# Reshaping a minibinder against 3-dehydroquinate dehydratase

The starting design was a 90-residue minibinder made of two helices and a C-terminal loop, and modelling could not settle where it sat on its target. That target was 3-dehydroquinate dehydratase, an enzyme of the shikimate pathway. All structures and binding effects described here were computed, and none has been tested experimentally.

Target sequence: MKFTVVNGPNLNLLGLREPDLYGSLTLKQINQRLEQRASELGVELVFFQSNHEGDLVDALQKAGKETQGVILNAAAYTHTSVALRDAILCLEIPVIEVHLTNPQAREEFRQKSLIAAVCQGTVAGFGGASYLMALDWLALYKRE

Starting binder sequence: MKEKTLEEIYKEEHEKQLENMKKKLGELIEEFLEEVEKLKESLKNPEKVSKKELKRQARKVILLKRMIKDVYEEYLLEKNSPPSPDLFIG

Predicted starting complex, target first:
Amino acid sequence: MKFTVVNGPNLNLLGLREPDLYGSLTLKQINQRLEQRASELGVELVFFQSNHEGDLVDALQKAGKETQGVILNAAAYTHTSVALRDAILCLEIPVIEVHLTNPQAREEFRQKSLIAAVCQGTVAGFGGASYLMALDWLALYKRE
Amino acid sequence: MKEKTLEEIYKEEHEKQLENMKKKLGELIEEFLEEVEKLKESLKNPEKVSKKELKRQARKVILLKRMIKDVYEEYLLEKNSPPSPDLFIG
């Protein structure tokens, strides 16, 4: 069983702003935690990150053909991208929307995700654990 | 009203994120307790649930326990980290 983790713009910068200010939470470290959990669950993961909307659309289409589920952090495109919304609508596999944080993105700008209504579910505000929770839920919904 | 520095903004958002994580952790604990009670009632009345449904209830209890642990560990990591602009990325 294989899932794709898709990360949108700027997520490649997590934990890289200042060498002296870096915490332990980089995108690489999130992916390493996900790989460890995937091994425990007996599933495989594919990781993809891009700042470009079209690349993310293409990655979703590829995931639809090659995998059984998607964990998606669309970052800023969550609030603006009809293209990602439409790409998700065309998929026959579940997409779980994830976010590292919650209150600021939802209270003041746009109020709603353009993506959430077309996803299977949303996990937000748990930092890196949001991805782990999404992975656990995807594994729980195996047909077997 | 004085304008806030970027550092003050980061500190305020960091505190909001910690409070949100505590709130969501409490919600997970409540859901865990509800699912434990559901499983307990199913074990008392096994004729009213299938064996497949009983296994699913037990598995959900185990997964909620794991989620509580993951969120608590992430909360501790966030609490022990300095405020940073990473909170605005996603």

Each design was built on the best one so far, the incumbent, and compared with it. Changes always refer to the binder.

## Lys24Gly

The first change removed the side chain of Lys24 in helix 1, whose contacts were unknown for lack of a reliable pose.

The Lys24Gly variant showed a large gain in predicted affinity and became the incumbent. The binder now took up a defined position, with Gly24 just grazing target Phe126. So light a contact can contribute little by itself. More likely, the long, charged lysine had kept the helix from approaching this aromatic residue.

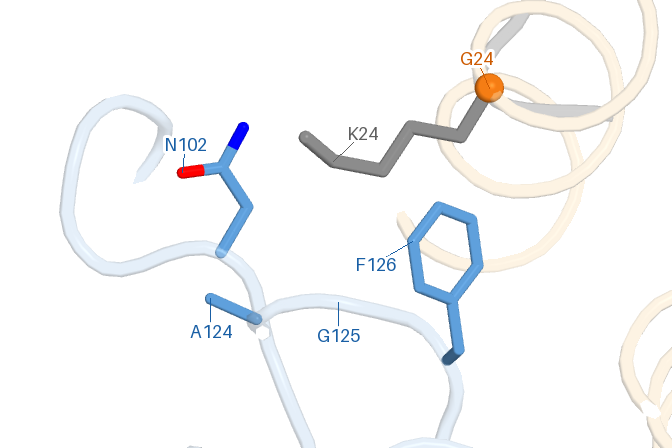
Lys24Gly beside target Asn102, Ala124, Gly125 and Phe126, with the old side chain in gray, the new one in orange and target residues in blue. These views use one predicted model apiece and draw its polar contacts as dashes; only those that persist from model to model count as bonds in the text.

## Asp70Ile

Asp70, in helix 2, formed a salt bridge with target Arg37 and rested against Leu132, but also lay near the like-charged Asp136. It was replaced by isoleucine.

Incorporating Asp70Ile was predicted to reduce affinity, so the incumbent stood. Ile70 lay against target Ala129 and Leu132, while contacts shifted along the helix and binder Glu74 lost touch with target Gly127. The hydrophobic contact probably could not make up for depriving Arg37 of a polar partner.

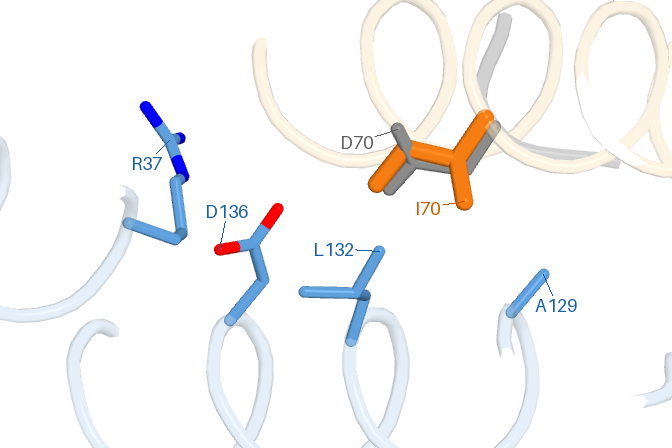
Asp70Ile with target Arg37, Ala129, Leu132 and Asp136.

## Phe88Val

Phe88, in the C-terminal loop, only brushed target Arg106 and Arg110. This design made it a smaller valine.

In the Phe88Val variant, the modelled interaction was about as strong as before, and the change was not kept. Val88 hydrogen-bonded to target Arg106 through its backbone, while binder Ile89 and Gly90 lost contacts with target Leu13 and Leu100. The aromatic ring was apparently dispensable.

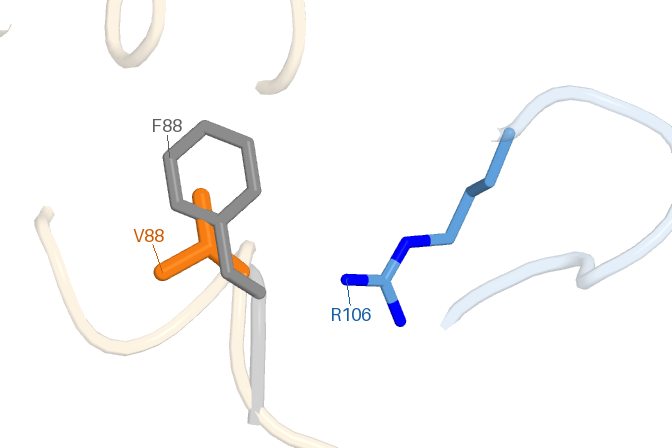
Phe88Val next to target Arg106.

## Leu87Ile

The neighboring loop residue, Leu87, leaned on target Thr101 and was exchanged for its isomer, isoleucine.

Predicted affinity for Leu87Ile was on a par with the incumbent, which stayed. Ile87 touched the same threonine, suggesting that this contact was indifferent to where the side chain branched.

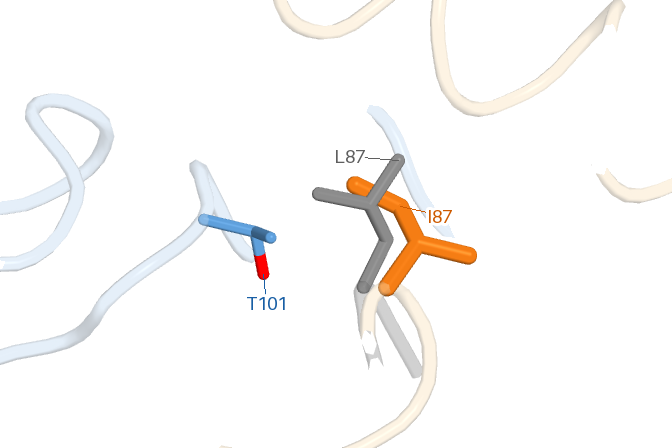
Leu87Ile next to target Thr101.

## Glu13Asp, Leu25Met, Glu74Asp and Pro83Gln

Four changes came together. In helix 1, Glu13 formed a salt bridge with target Arg106, and binder Leu25 skimmed target Phe126. In helix 2, Glu74 paired with target Arg33, lay across Gly127, Gly128 and Ala129, and hydrogen-bonded to the Gly128 backbone. Loop residue Pro83 lightly touched target Tyr22.

Incorporating the set was predicted to reduce affinity sharply, and it was discarded. No dependable pose remained. Aspartate is one carbon shorter than glutamate, so the acids may have fallen short of their partners, but no single change could be blamed.

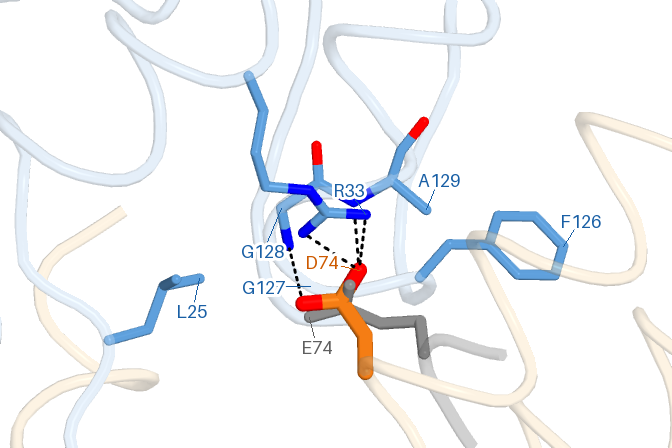
Glu74Asp with target Leu25, Arg33, Phe126, Gly127, Gly128 and Ala129.

## Gly24Arg, Arg59Glu, Arg66Asn and Asp86Glu

Gly24 sat beside target Phe126. In helix 2, Arg59 grazed the target's C-terminal end, while Arg66 formed a salt bridge with target Asp136, touched Leu140 and lay near the like-charged Arg37. In the loop, Asp86 paired with target Arg17, contacted Leu14 and hydrogen-bonded to Ser24 and the Gly15 backbone.

With these four changes, the modelled interaction was greatly weakened, and the incumbent remained. The binder could no longer be placed reliably. A long, positive side chain at position 24 may have restored the original obstruction, though losing the Arg66 salt bridge or disturbing the Asp86 network could also have been responsible.

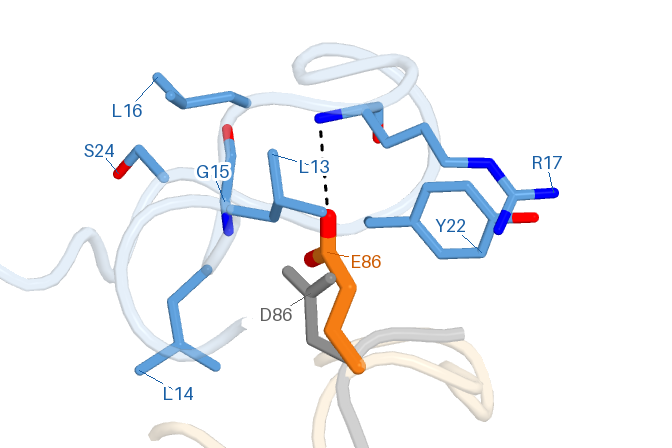
Asp86Glu with target Leu13, Leu14, Gly15, Leu16, Arg17, Tyr22 and Ser24.

## Arg56Ile

Arg56, in helix 2, lay against target Tyr141 and hydrogen-bonded to it. Isoleucine took its place.

The Arg56Ile variant lost predicted affinity and was set aside. Ile56 made no lasting contact with the target. Reaching the tyrosine seemed to take a long side chain with a polar tip, and isoleucine has neither feature.

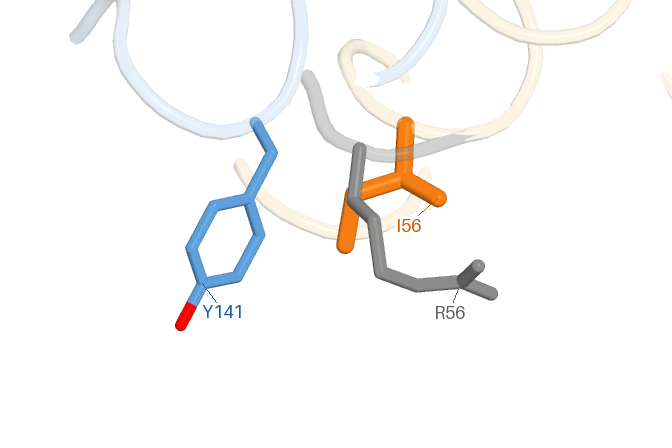
Arg56Ile near target Tyr141.

## Glu13Phe

Glu13, the helix 1 partner of target Arg106, was changed alone this time, to phenylalanine.

Incorporating Glu13Phe lowered the computed affinity, leaving the incumbent in place. The ring settled against target Thr101 and Arg106, but the salt bridge was gone, and binder Leu63 and Arg66 lost contact with target Tyr141 and Leu140. Aromatic packing appeared a poor substitute for charge pairing here.

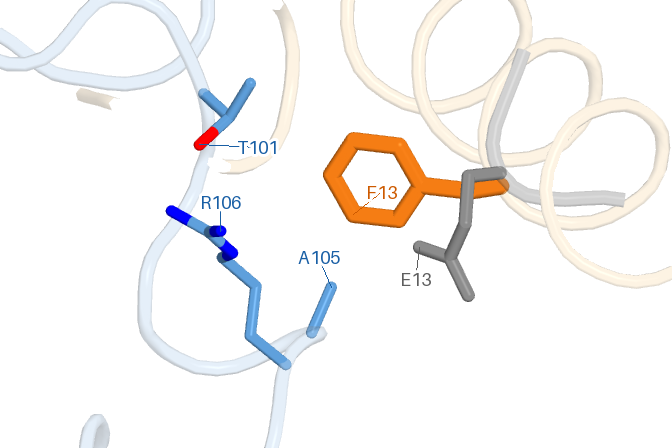
Glu13Phe with target Thr101, Ala105 and Arg106.

## Asn20Leu

Asn20, in helix 1, made only glancing contact with target Asn102. It became leucine, which is similar in size but nonpolar.

In the Asn20Leu variant, the predicted interaction was weakened, and the change was dropped. The pose became uncertain. A hydrophobic group may have suited the polar surroundings poorly, but the faint original contact did not explain the result.

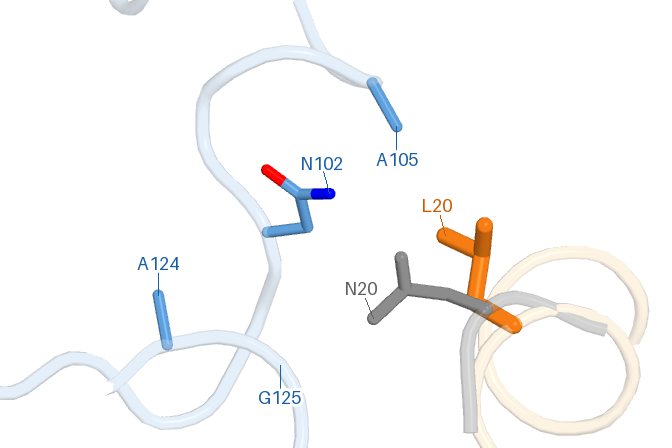
Asn20Leu with target Asn102, Ala105, Ala124 and Gly125.

## Met21Ser

The next residue, Met21, nestled against target Phe126 and was shortened to serine.

The Met21Ser variant suffered a large loss of predicted affinity and was rejected. No convincing pose was found. Methionine's flexible, nonpolar side chain fits well against aromatic rings, and a small hydroxyl group probably could not replace it as an anchor for helix 1.

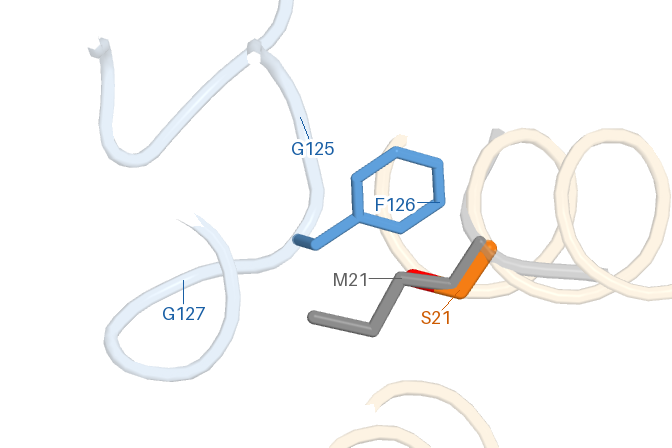
Met21Ser with target Gly125, Phe126 and Gly127.

## Met67Trp

Met67, in helix 2, rested on target Met133. This design enlarged it to tryptophan.

Incorporating Met67Trp was predicted to boost affinity, and the design became the incumbent, carrying Gly24 with it. Trp67 covered target Met133 and Asp136 and hydrogen-bonded to the aspartate, although some neighboring contacts were lost, including that of binder Val71 with Met133. The indole likely suited this mixed surface by offering both a broad nonpolar face and a hydrogen-bond donor.

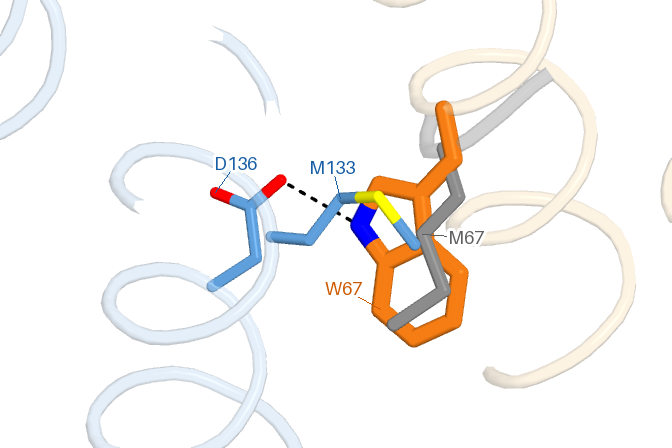
Met67Trp with target Met133 and Asp136.

## Leu63Arg

One helical turn away, Leu63 sat against target Asp136 and Leu140. It was changed to arginine.

In the Leu63Arg variant, the modelled interaction was preserved, and the incumbent was retained. Arg63 merely grazed target Leu140 and formed no salt bridge with Asp136. Elsewhere, binder Glu13 regained its pairing with target Arg106, which may have offset the thinner packing.

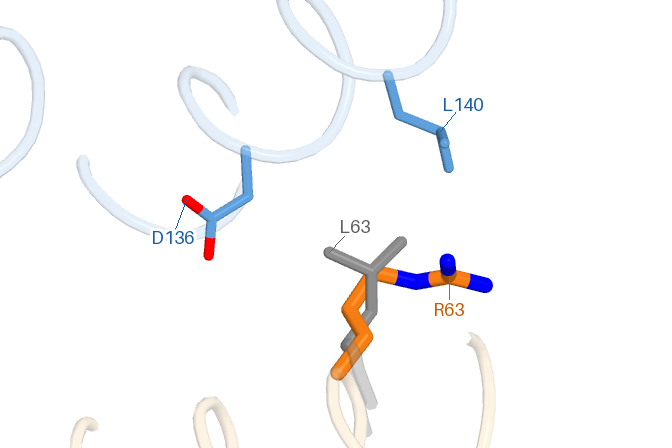
Leu63Arg with target Asp136 and Leu140.

## Glu31Ala

Glu31, in helix 1, had no consistent contact with the target and was trimmed to alanine.

The Glu31Ala variant matched the incumbent in predicted affinity and was not adopted. Ala31 did not engage the target either, as expected for a position outside the interface.

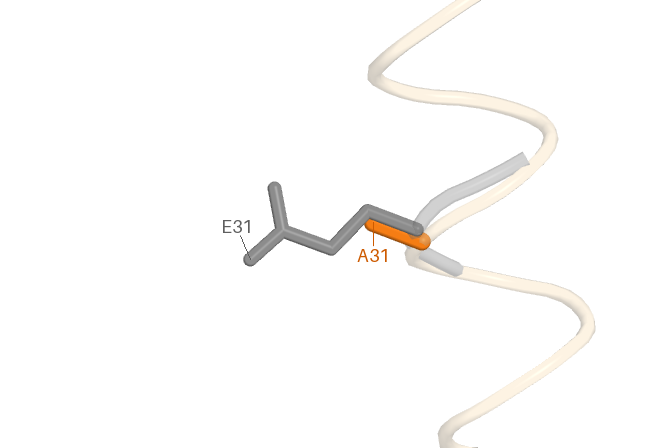
Glu31Ala, with no target residue close enough to be drawn.

## Gln17His, Asp70Ser, Tyr72Lys and Leu76Val

Gln17, in helix 1, touched target Thr101 and hydrogen-bonded to the backbones of Leu100 and Gly125. In helix 2, Asp70 still paired with target Arg37, touched Leu132 and lay close to Asp136. Tyr72 and Leu76 had no persistent target contacts.

Incorporating all four changes raised the predicted affinity, making this design the incumbent. His17 kept the Thr101 contact without the backbone bonds, Ser70 hydrogen-bonded to target Arg37, and Lys72 and Val76 stayed clear of the target. Binder Arg56 and Lys60 engaged target Tyr141, while Trp67 lost its hydrogen bond to Asp136.

Unlike isoleucine, serine could have relieved the repulsion from Asp136 while still giving Arg37 a polar partner. That was only a plausible reading, since none of the four changes was tested alone.

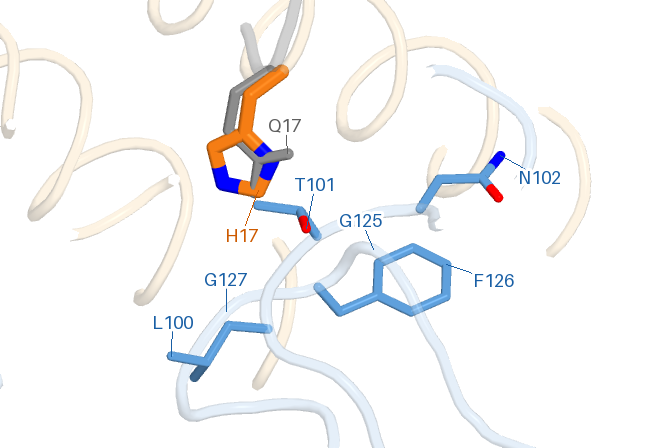
Gln17His with target Leu100, Thr101, Asn102, Gly125, Phe126 and Gly127.

## Leu87Pro

Leu87 now only brushed target Thr101. It was replaced by proline, which restricts the backbone.

In the Leu87Pro variant, predicted binding was essentially unchanged, and leucine stayed. The Pro87 backbone hydrogen-bonded to target Arg106 and Arg110, while binder Phe88 lost its bond to Arg106 and other loop contacts were reshuffled. The loop seemed to have traded one arrangement for a comparable one.

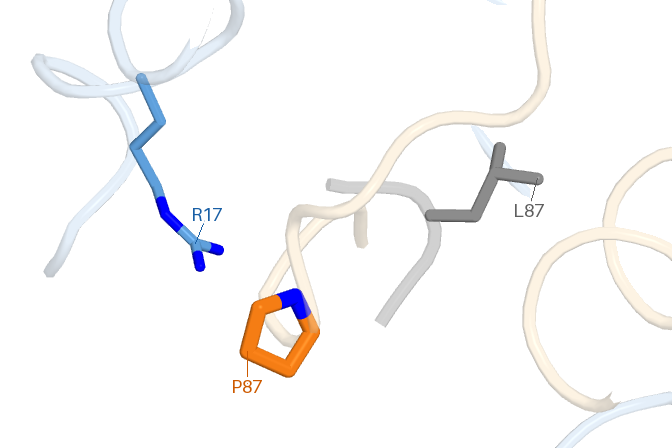
Leu87Pro with target Arg17, the old binder laid onto the new pose.

## Pro83Asp

Pro83, also in the loop, hydrogen-bonded through its backbone to target Tyr22. It was changed to aspartate.

The Pro83Asp variant was level with the incumbent in predicted affinity and was not carried forward. Asp83 made the same backbone bond, which presumably explains why the side chain mattered little.

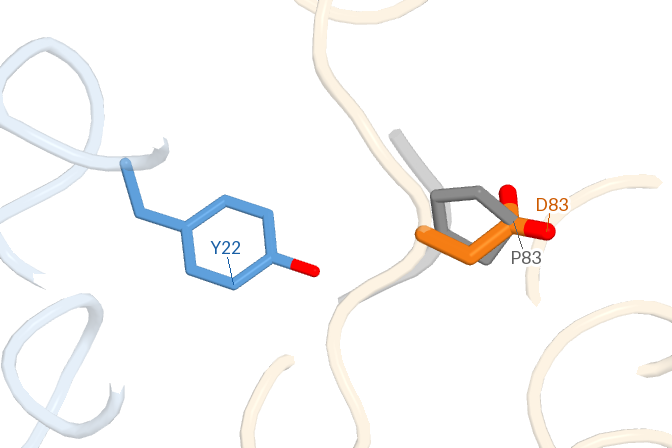
Pro83Asp next to target Tyr22.

## The resulting design

The best design combined Lys24Gly and Met67Trp with Gln17His, Asp70Ser, Tyr72Lys and Leu76Val. Its predicted affinity was far higher than that of the start, and its interface was modelled with confidence.

Final binder sequence: MKEKTLEEIYKEEHEKHLENMKKGLGELIEEFLEEVEKLKESLKNPEKVSKKELKRQARKVILLKRWIKSVKEEYVLEKNSPPSPDLFIG

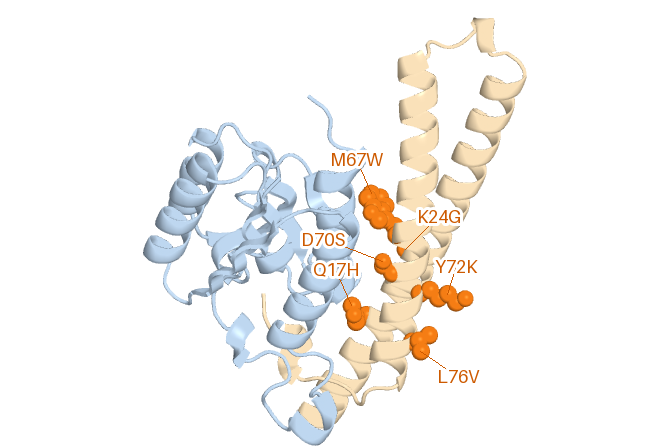
The whole final complex, with the target in pale blue, the binder in pale orange and side chains that differ from the start as orange spheres.

## What this target wants from a binder

Around target Phe126, the predictions favored nonpolar cover and room for a close approach. Binder Met21, Leu28 and Val71 supplied the cover, and glycine at position 24 apparently supplied the room. Helix 1 also did better with polar Asn20 and acidic Glu13 than with hydrophobic replacements.

Along helix 2, the predictions favored a large aromatic residue at position 67, where tryptophan finally lay against target Met133, Asp136 and Trp137 and hydrogen-bonded to the Met133 backbone. Polar side chains flanked it: Arg56 reached target Tyr141, Arg66 paired with Asp136, Ser70 bonded to Arg37, and Glu74 paired with Arg33. In the loop, Asp86 paired with target Arg17. The support for positions 66, 70, 74 and 86 rested partly on modelled contacts and grouped changes, so their individual contributions were less certain. Positions 31, 63, 83, 87 and 88 tolerated the single changes tried.

Above all, the predictions argued against a long, positive side chain at position 24, a small polar one at position 21, and hydrophobic substitutes for the polar residues at positions 13, 20, 56 and 70.